# Designing a nanobody against a lipoic acid-binding regulatory protein

The starting design is a nanobody whose three binding loops, CDR1 to CDR3, sit against a helix and neighboring strands of a lipoic acid-binding regulatory protein from Thermodesulfobacteriota. All structures and changes in binding described here come from calculation, not experiment.

Target: MTDSSADNSTGTPCRPEINYPCIWEYRVIGTDRQRLTEIIMSACEPAVPTIRDGNRSSQGRYCSVNATVEVSSEDMRLAIFARISNNPEIKLVI

Starting design: QVQLVESGGGLVQAGGSLRLSCAASGSGVSIGTMGWYRQAPGKQRELVAAIKVNGETLYADSVKGRFTLSRDNAKNTVYLQMNSLKPEDTAVYYCNVNIGINYWGQGTQVTVSS

The predicted pose of the binder on its target:
């Protein structure tokens, strides 16, 4: 009977714990949709993400790609983030 | 868990300057992308500036040349220097750190009077 844990907003835990494994989403911004996809696929190996194209910015300079992947641990989630975010072809992970 | 401590907002005359700061603490923040978003009344939250751990920055077109984002990796702290402020810069400014999940500060009001 802990399904009402959402009612604990009155000052109990401020940040719920992430329970692994879970499906995680990365939203990735860059200038070349195919390259974003390749970088994400490589960063997630051996896991295989589901990749969805996002919107283009006004003027068309930036595009986004959304990727979902099962992550088994915080270490995995952070490692994938770091591999994507530190690639110089990536403008931003949001 | 991640904590963000923002400071530096306030009221300023058009053409003036403010410096916002935000210190992040908690698991994973040292690899996170940090930055600032803003939200004016009746508008959606928009990116102002972001800086990666490697120092690479991204700015909204509306603030390029006027705002400078910098980062002290040893302190996990970012600073947004806002120069040549305009009334349209009036908004609540939110510090953000992204480590595969977005964490937000409580927001600091910036008001630019004409």
């Amino acid at each position: 009977m802990t399904d009402s844990s959402a009612d604990n907003s009155t000052g109990t835990p401020c940040r719920p714990e992430i329970n692994y494994p879970c499906i995680w989403e990365y939203r990735v911004i860059g200038t070349d949709r195919q390259r974003l996809t390749e970088i994400i696929m490589s960063a997630c190996e051996p896991a295989v993400p589901t990749i969805r194209d996002g919107n283009r910015s006004s003027q068309g300079r930036y595009c986004s790609v959304n990727a979902t992947v099962e992550v088994s641990s915080e270490d995995m989630r952070l490692a994938i983030f770091a591999r994507i975010s530190n690639n110089p072809e990536i403008k931003l992970v949001i | 868990q991640v904590q963000l401590v923002e400071s530096g907002g306030g009221l300023v005359q058009a053409g003036g300057s403010l410096r916002l700061s935000c210190a992040a603490s908690g698991s994973g923040v040292s690899i996170g992308t940090m930055g600032w978003y803003r939200q004016a009344p009746g508008k959606q939250r928009e990116l102002v500036a972001a800086i990666k751990v490697n120092g690479e920055t991204l700015y909204a077109d509306s603030v390029k040349g006027r705002f400078t984002l910098s980062r002290d990796n040893a302190k996990n702290t970012v600073y947004l220097q806002m120069n040549s402020l305009k009334p349209e810069d009036t908004a609540v400014y939110y510090c953000n750190v992204n480590i595969g999940i977005n964490y937000w500060g409580q927001g600091t009001q910036v008001t630019v009077s004409s």

Numbering runs sequentially along each chain rather than following an antibody scheme. In CDR1, I31 rests on target L78 and T33 hydrogen-bonds to target S85. In CDR2, K52 hydrogen-bonds to the target backbone at S85, N87 and I90, while A50 and L58 meet target L92. CDR3 reaches target W24, R77, L78, V93 and I94, and framework D61 forms a salt bridge with target R61. Each step mutates the nanobody, starting from the best design so far, and is compared with that design.

Step 1. What follows from A to Y at position 50 and K to R at position 52, where CDR2 meets target L92 and the backbone around target N87? Predicted affinity falls. No reliable pose emerges, perhaps because arginine's broad, flat tip fits the backbone site less well than lysine's compact amine, though the tyrosine could also be responsible.

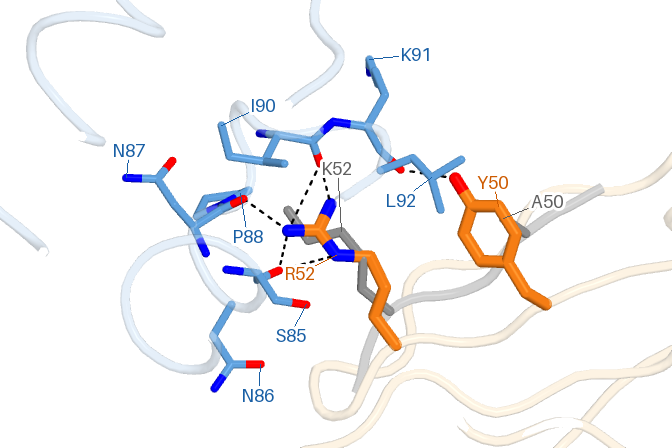
K to R at 52 and A to Y at 50 near target S85, N87, I90 and L92, with old side chains gray, new ones orange and target residues blue. These views use one predicted model apiece and draw its polar contacts as dashes; the text counts only contacts that most of the models share.

Step 2. At the same sites, how do A to W at position 50 and K to L at position 52 fare? The calculation disfavors them. Again the placement is uncertain. Leucine's side chain cannot donate lysine's hydrogen bonds, and tryptophan may be too bulky.

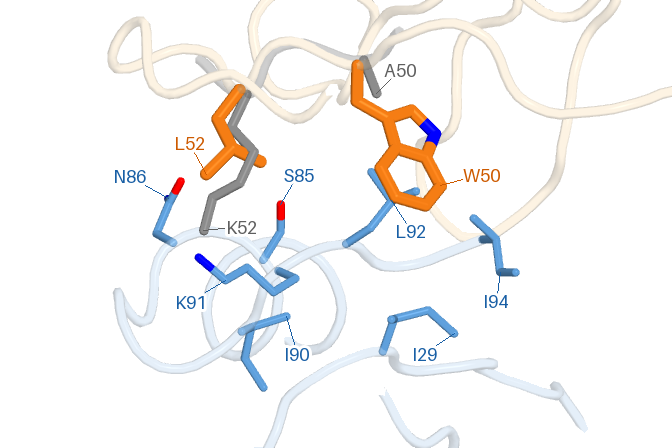
K to L at 52 and A to W at 50, overlaid on the earlier pose near target S85, I90 and L92.

Step 3. In CDR2, V53 has no lasting contact and E56 grazes target P88, I90 and K91. What comes of V to A at position 53 and E to D at position 56? Predicted affinity rises sharply, making this the best design so far. A53 only brushes target N86, and D56 target P88, but binder N54 gains a hydrogen bond to the N86 backbone and binder I31 meets target A82. Although some packing is lost elsewhere, shorter side chains may let the loop settle better.

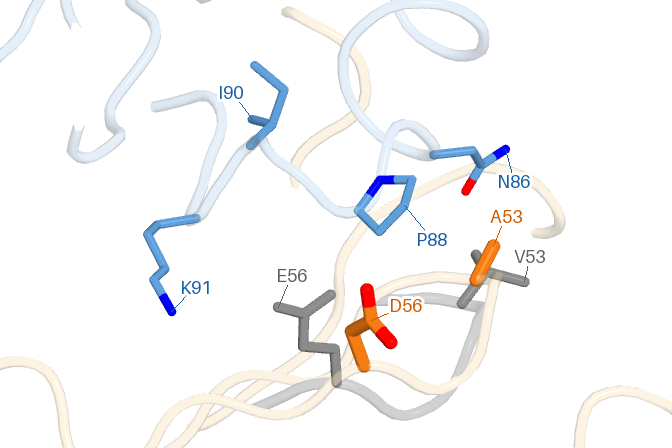
E to D at 56 and V to A at 53, with target N86, P88, I90 and K91.

Step 4. N54 now bonds to target N86, and G100 in CDR3 skims target W24, R77 and F81. What is the effect of N to L at position 54 and G to F at position 100? The variant ranks lower. F100 packs widely, including on target Y26, I80, F81 and I84, but L54 only rests against N86, and the binder's bonds to target S85 and R61 disappear. The added packing apparently does not repay the lost polar contacts.

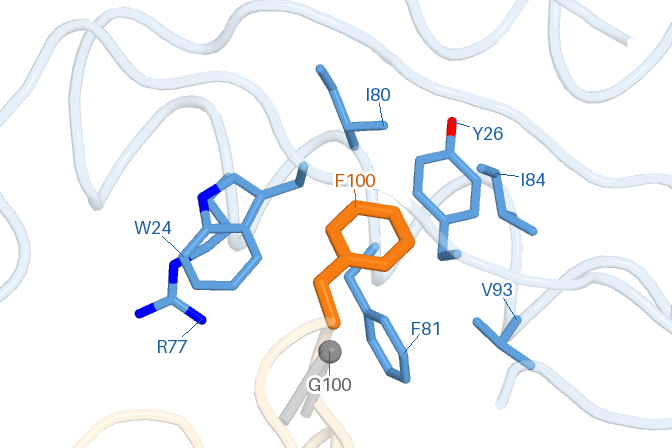
G to F at 100 among target W24, Y26, R77, I80, F81, I84 and V93.

Step 5. In CDR3, N98 lies on target F81 and bonds to the V93 backbone, while I101 lies on target W24. How do N to Y at position 98 and I to L at position 101 compare? The predicted effect is negative. Y98 covers target F81, V93 and I94 and bonds to the I94 backbone instead, while L101 adds target I18. The bonds to target S85 and R61 are lost, suggesting that the ring nudges the binder out of place.

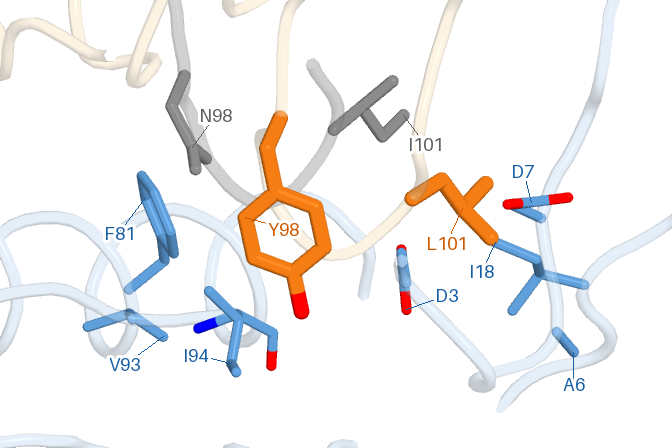
I to L at 101 and N to Y at 98, with target I18, F81, V93 and I94.

Step 6. What if N to Y at position 98 comes with L to Y at position 58, a CDR2 residue grazing target Y62? This pair also ranks lower. Y58 packs on target Y62 and L92, and Y98 behaves as before, but binder T33 loses target S85 and binder I99 loses target L78. As the shared mutation, Y98 is the likelier cause.

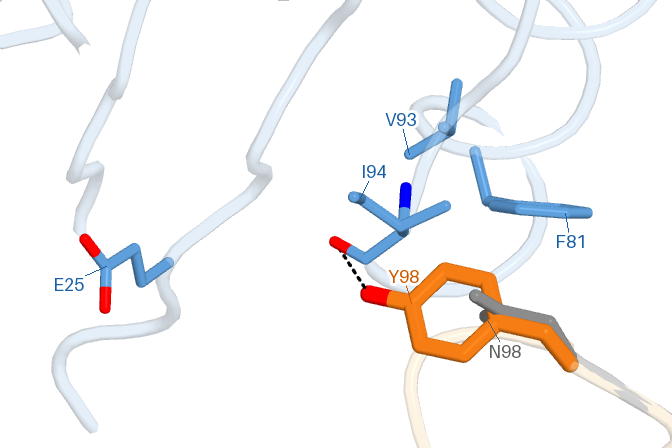
N to Y at 98 beside target F81, V93 and I94.

Step 7. Where CDR3 meets target W24, what do G to L at position 100 and I to S at position 101 do? Predicted affinity drops steeply. The complex has no dependable pose. Leucine may crowd the loop, while serine removes a hydrophobic partner for the tryptophan.

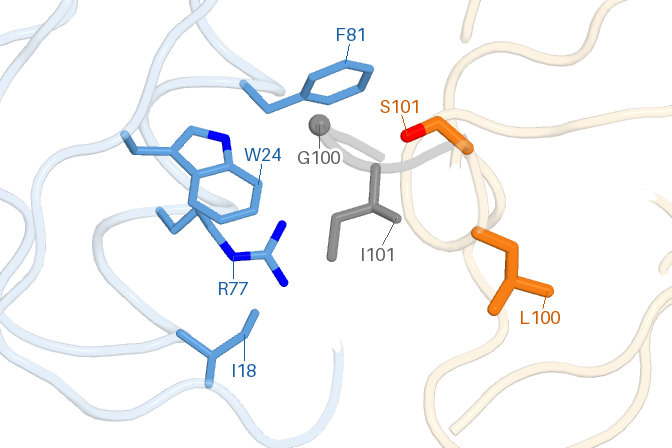
I to S at 101 and G to L at 100, overlaid on the earlier pose near target I18, W24, R77 and F81.

Step 8. N54 bonds to target N86, while I99 in CDR3 packs on target L78 and bonds through its backbone to target R77. What about N to S at position 54 and I to V at position 99? The calculation disfavors the pair. V99 keeps both contacts, but S54 merely brushes N86, so serine is probably too short to make asparagine's bond.

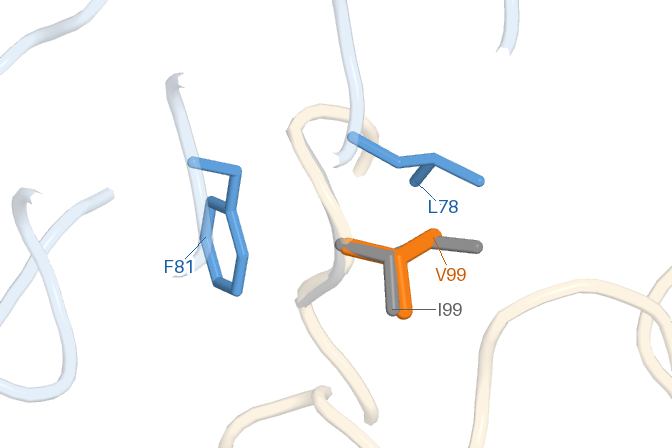
I to V at 99 near target L78 and F81, with the old binder overlaid on the new pose.

Step 9. A50 now only grazes target L92. How does A to M at position 50 fare alone? The predicted effect is positive, and this becomes the best design so far. M50 has no lasting target contact, so the gain is hard to explain directly. Binder Q1 meets target R15, and binder I31 moves from target L78 to F81. Target R61 loses both its salt bridge and its like-charged neighbor, binder K64.

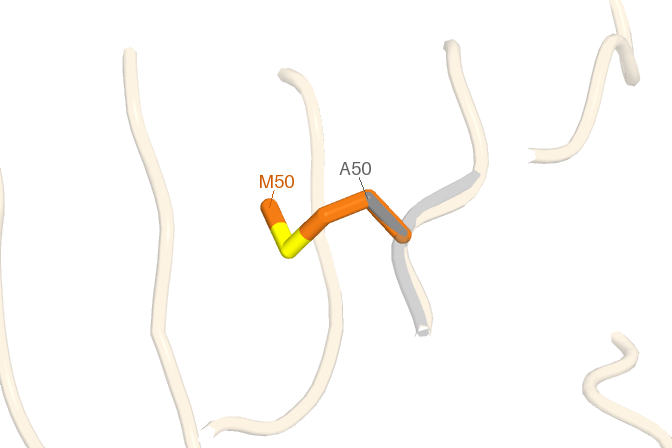
A to M at 50, with the old binder overlaid on the new pose and no target residue near enough to draw.

Step 10. T33 bonds to target S85, and N98 to target V93. What results from T to A at position 33 and N to V at position 98? The design ranks much lower. The binder shifts, with A33 only skimming target F81 and L92, and V98 resting on target I94. Both hydrogen bonds are gone, probably with too little packing in return.

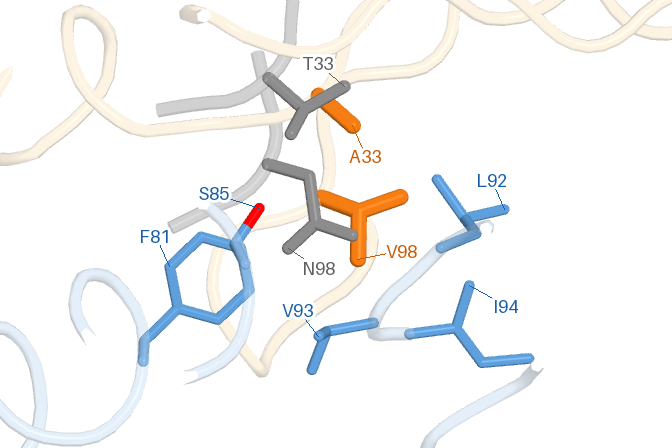
N to V at 98 and T to A at 33, with target F81, S85, L92, V93 and I94.

Step 11. Along the target helix, binder I31 covers F81 and A82, and binder I99 holds R77 and L78. What happens with I to H at position 31 and I to P at position 99? The predicted effect is strongly negative. No trustworthy pose is found. Histidine brings polarity to a hydrophobic patch, and proline, which lacks a backbone NH, may distort CDR3.

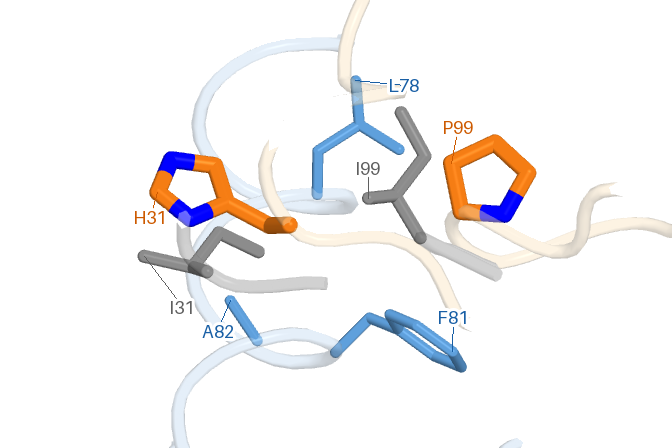
I to H at 31 and I to P at 99, near target L78, F81 and A82.

Step 12. A53 brushes target N86, and I101 lies on target W24. How do A to S at position 53 and I to G at position 101 fare? Predicted affinity falls sharply. The binder moves, S53 has no stable partner, G101 scarcely reaches W24, and binder N54 loses its bond to N86. New contacts with target L92 and V93 apparently cannot compensate.

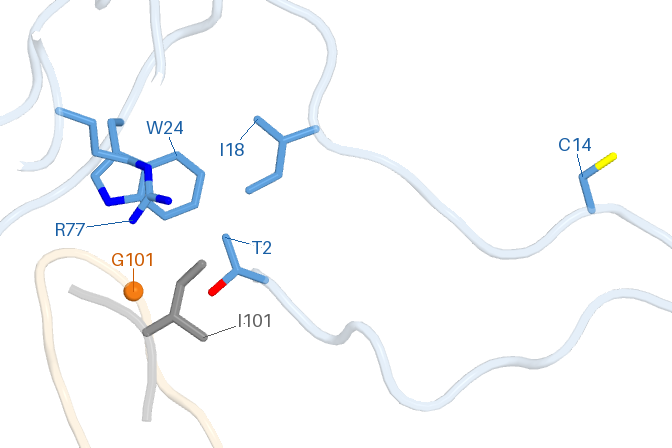
I to G at 101 near target I18, W24 and R77.

Step 13. In CDR1, G28 skims target L78, and I31 packs on target F81 and A82. What follows from G to N at position 28 and I to Y at position 31? The calculation strongly disfavors them. In a shifted pose, N28 rests on L78, binder I99 loses that contact, and Y31 only grazes F81. A ring may fit this helix face less well than isoleucine does.

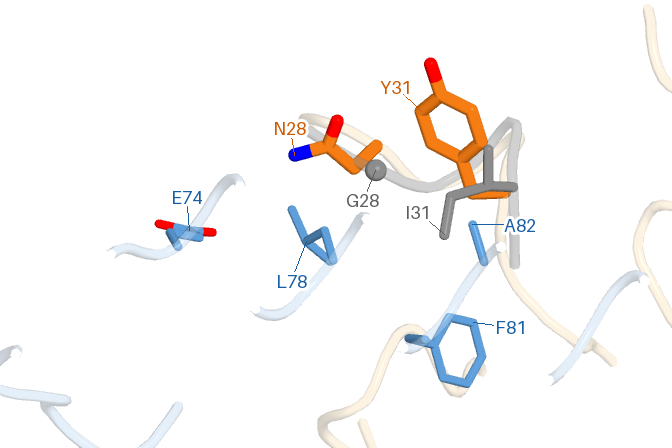
I to Y at 31 and G to N at 28, with target E74, L78, F81 and A82.

Step 14. S27 in CDR1 lightly touches target E74 and L78, while K52 keeps its bonds to the target backbone. What do S to D at position 27 and K to R at position 52 bring? The variant ranks far lower. Its pose is unresolved, as with arginine in step 1, although repulsion between the new aspartate and target E74 could contribute.

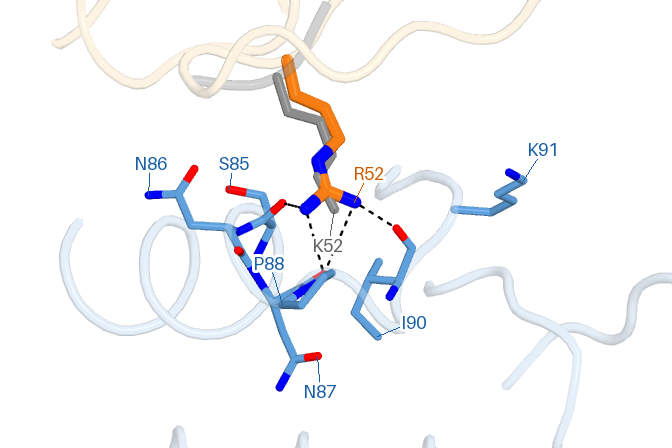
K to R at 52 beside target S85, N86, N87, P88, I90 and K91.

Step 15. N54 bonds to and rests on target N86, while Y103 in CDR3 has no lasting contact. What is the result of N to K at position 54 and Y to P at position 103? Predicted affinity declines greatly. No pose can be trusted. Lysine may be too long for the N86 site, or proline may disturb the base of CDR3.

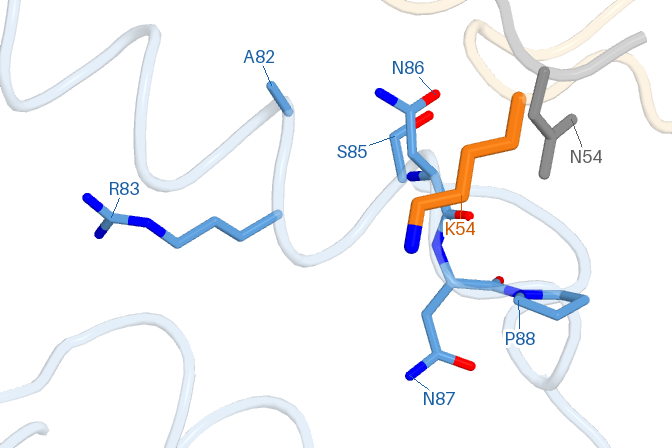
N to K at 54, overlaid on the earlier pose near target A82, S85, N86 and N87.

Step 16. I99 holds target R77 and L78, and G100 skims target W24, R77 and F81. How do I to V at position 99 and G to A at position 100 compare? Predicted affinity is about unchanged, and the mutations are not kept. V99 preserves its contacts, and A100 bonds through its backbone to W24 and packs on target Y26 and F81. However, the binder shifts and N98 loses target F81 and V93, so gains and losses may cancel.

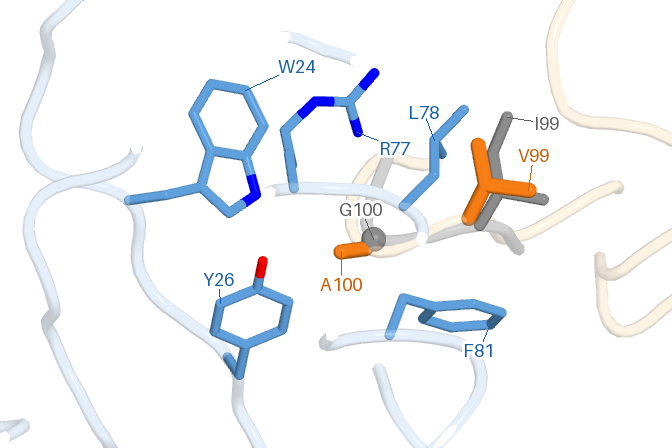
G to A at 100 and I to V at 99, with target W24, Y26, R77, L78 and F81.

Step 17. With I99 on target L78 and I101 on target W24, what comes of I to G at position 99 and I to G at position 101? The predicted effect is large and negative. Both glycines make only glancing contact, and the bonds from position 99 to target R77 and from binder N54 to target N86 disappear. CDR3 probably loses both hydrophobic grip and rigidity.

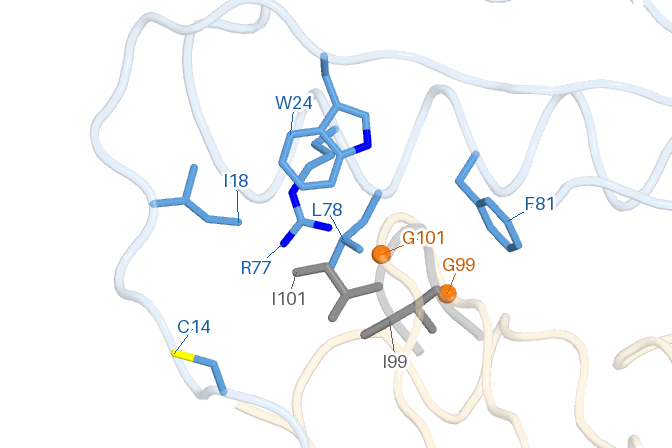
I to G at 101 and at 99, with target I18, W24, R77, L78 and F81.

Step 18. T33 bonds to target S85, and L58 grazes target K91 and L92. What about T to I at position 33 and L to M at position 58? The calculation favors the pair, which gives the best design so far. I33 packs on target F81 and L92, M58 on target K91, and binder M50 now reaches L92. A more continuous hydrophobic surface seems to outweigh the lost hydrogen bond, though neither mutation is tested alone.

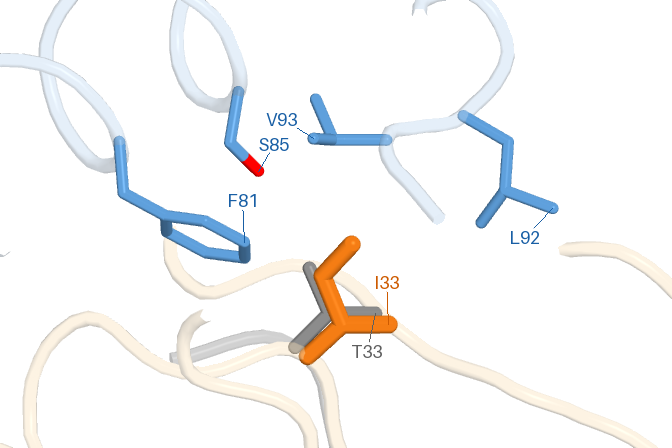
T to I at 33 among target F81, S85, L92 and V93.

Step 19. A53 only brushes target N86. What does A to H at position 53 do? The design ranks much lower. H53 also just brushes N86, so the contacts do not explain the drop, though a ring may hinder how CDR2 settles.

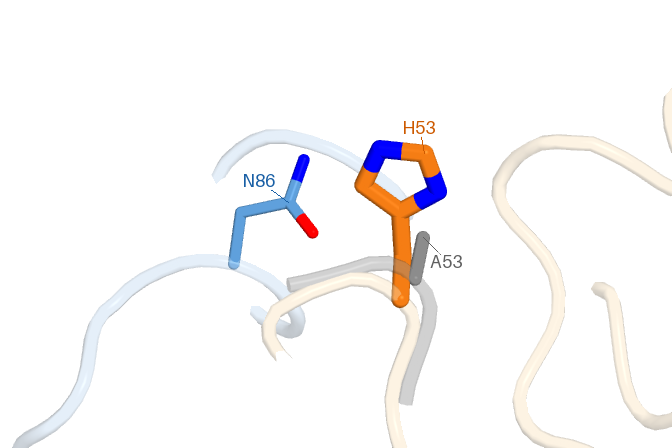
A to H at 53 beside target N86.

The best design overall is that of step 18, carrying T to I at position 33, A to M at 50, V to A at 53, E to D at 56 and L to M at 58. It ranks far higher than the start, and its interface is predicted with confidence.

Final design: QVQLVESGGGLVQAGGSLRLSCAASGSGVSIGIMGWYRQAPGKQRELVAMIKANGDTMYADSVKGRFTLSRDNAKNTVYLQMNSLKPEDTAVYYCNVNIGINYWGQGTQVTVSS

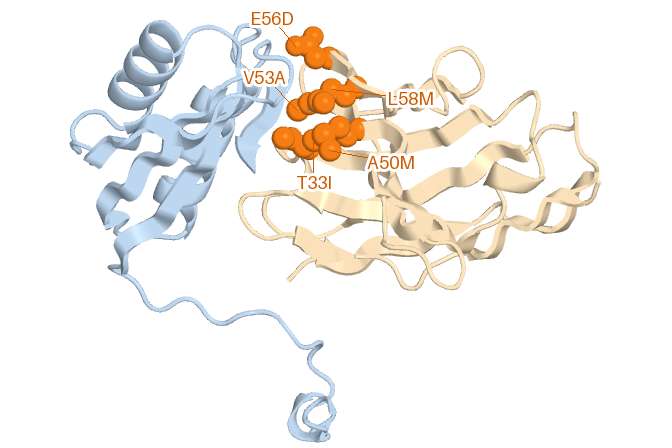
The final complex, with the target pale blue, the binder pale orange and side chains that differ from the start as orange spheres.

For this target, the predictions favor aliphatic side chains over its hydrophobic surface. Binder I31 and I33 cover target F81, A82 and L92, and binder M50 and M58 meet target L92 and K91. Binder I99 sits on target L78, where valine makes the same contacts, and binder I101 lies against target P16, I18 and W24.

They also favor polar side chains that reach the target's backbone: binder K52 to target S85, N87 and I90, binder N54 to target N86, and binder N98 to target V93. Every variant replacing one of these ranks lower, though each carries a second mutation. The S85 bond from binder position 33 and the salt bridge to target R61 appear dispensable.

The calculations suggest keeping alanine at binder position 53 and glycine or alanine at 100, and avoiding glycine at 99 or 101, proline in CDR3, and aromatic rings at 31, 50, 53, 98 or 100. Of these warnings, only histidine at 53 rests on a mutation made alone.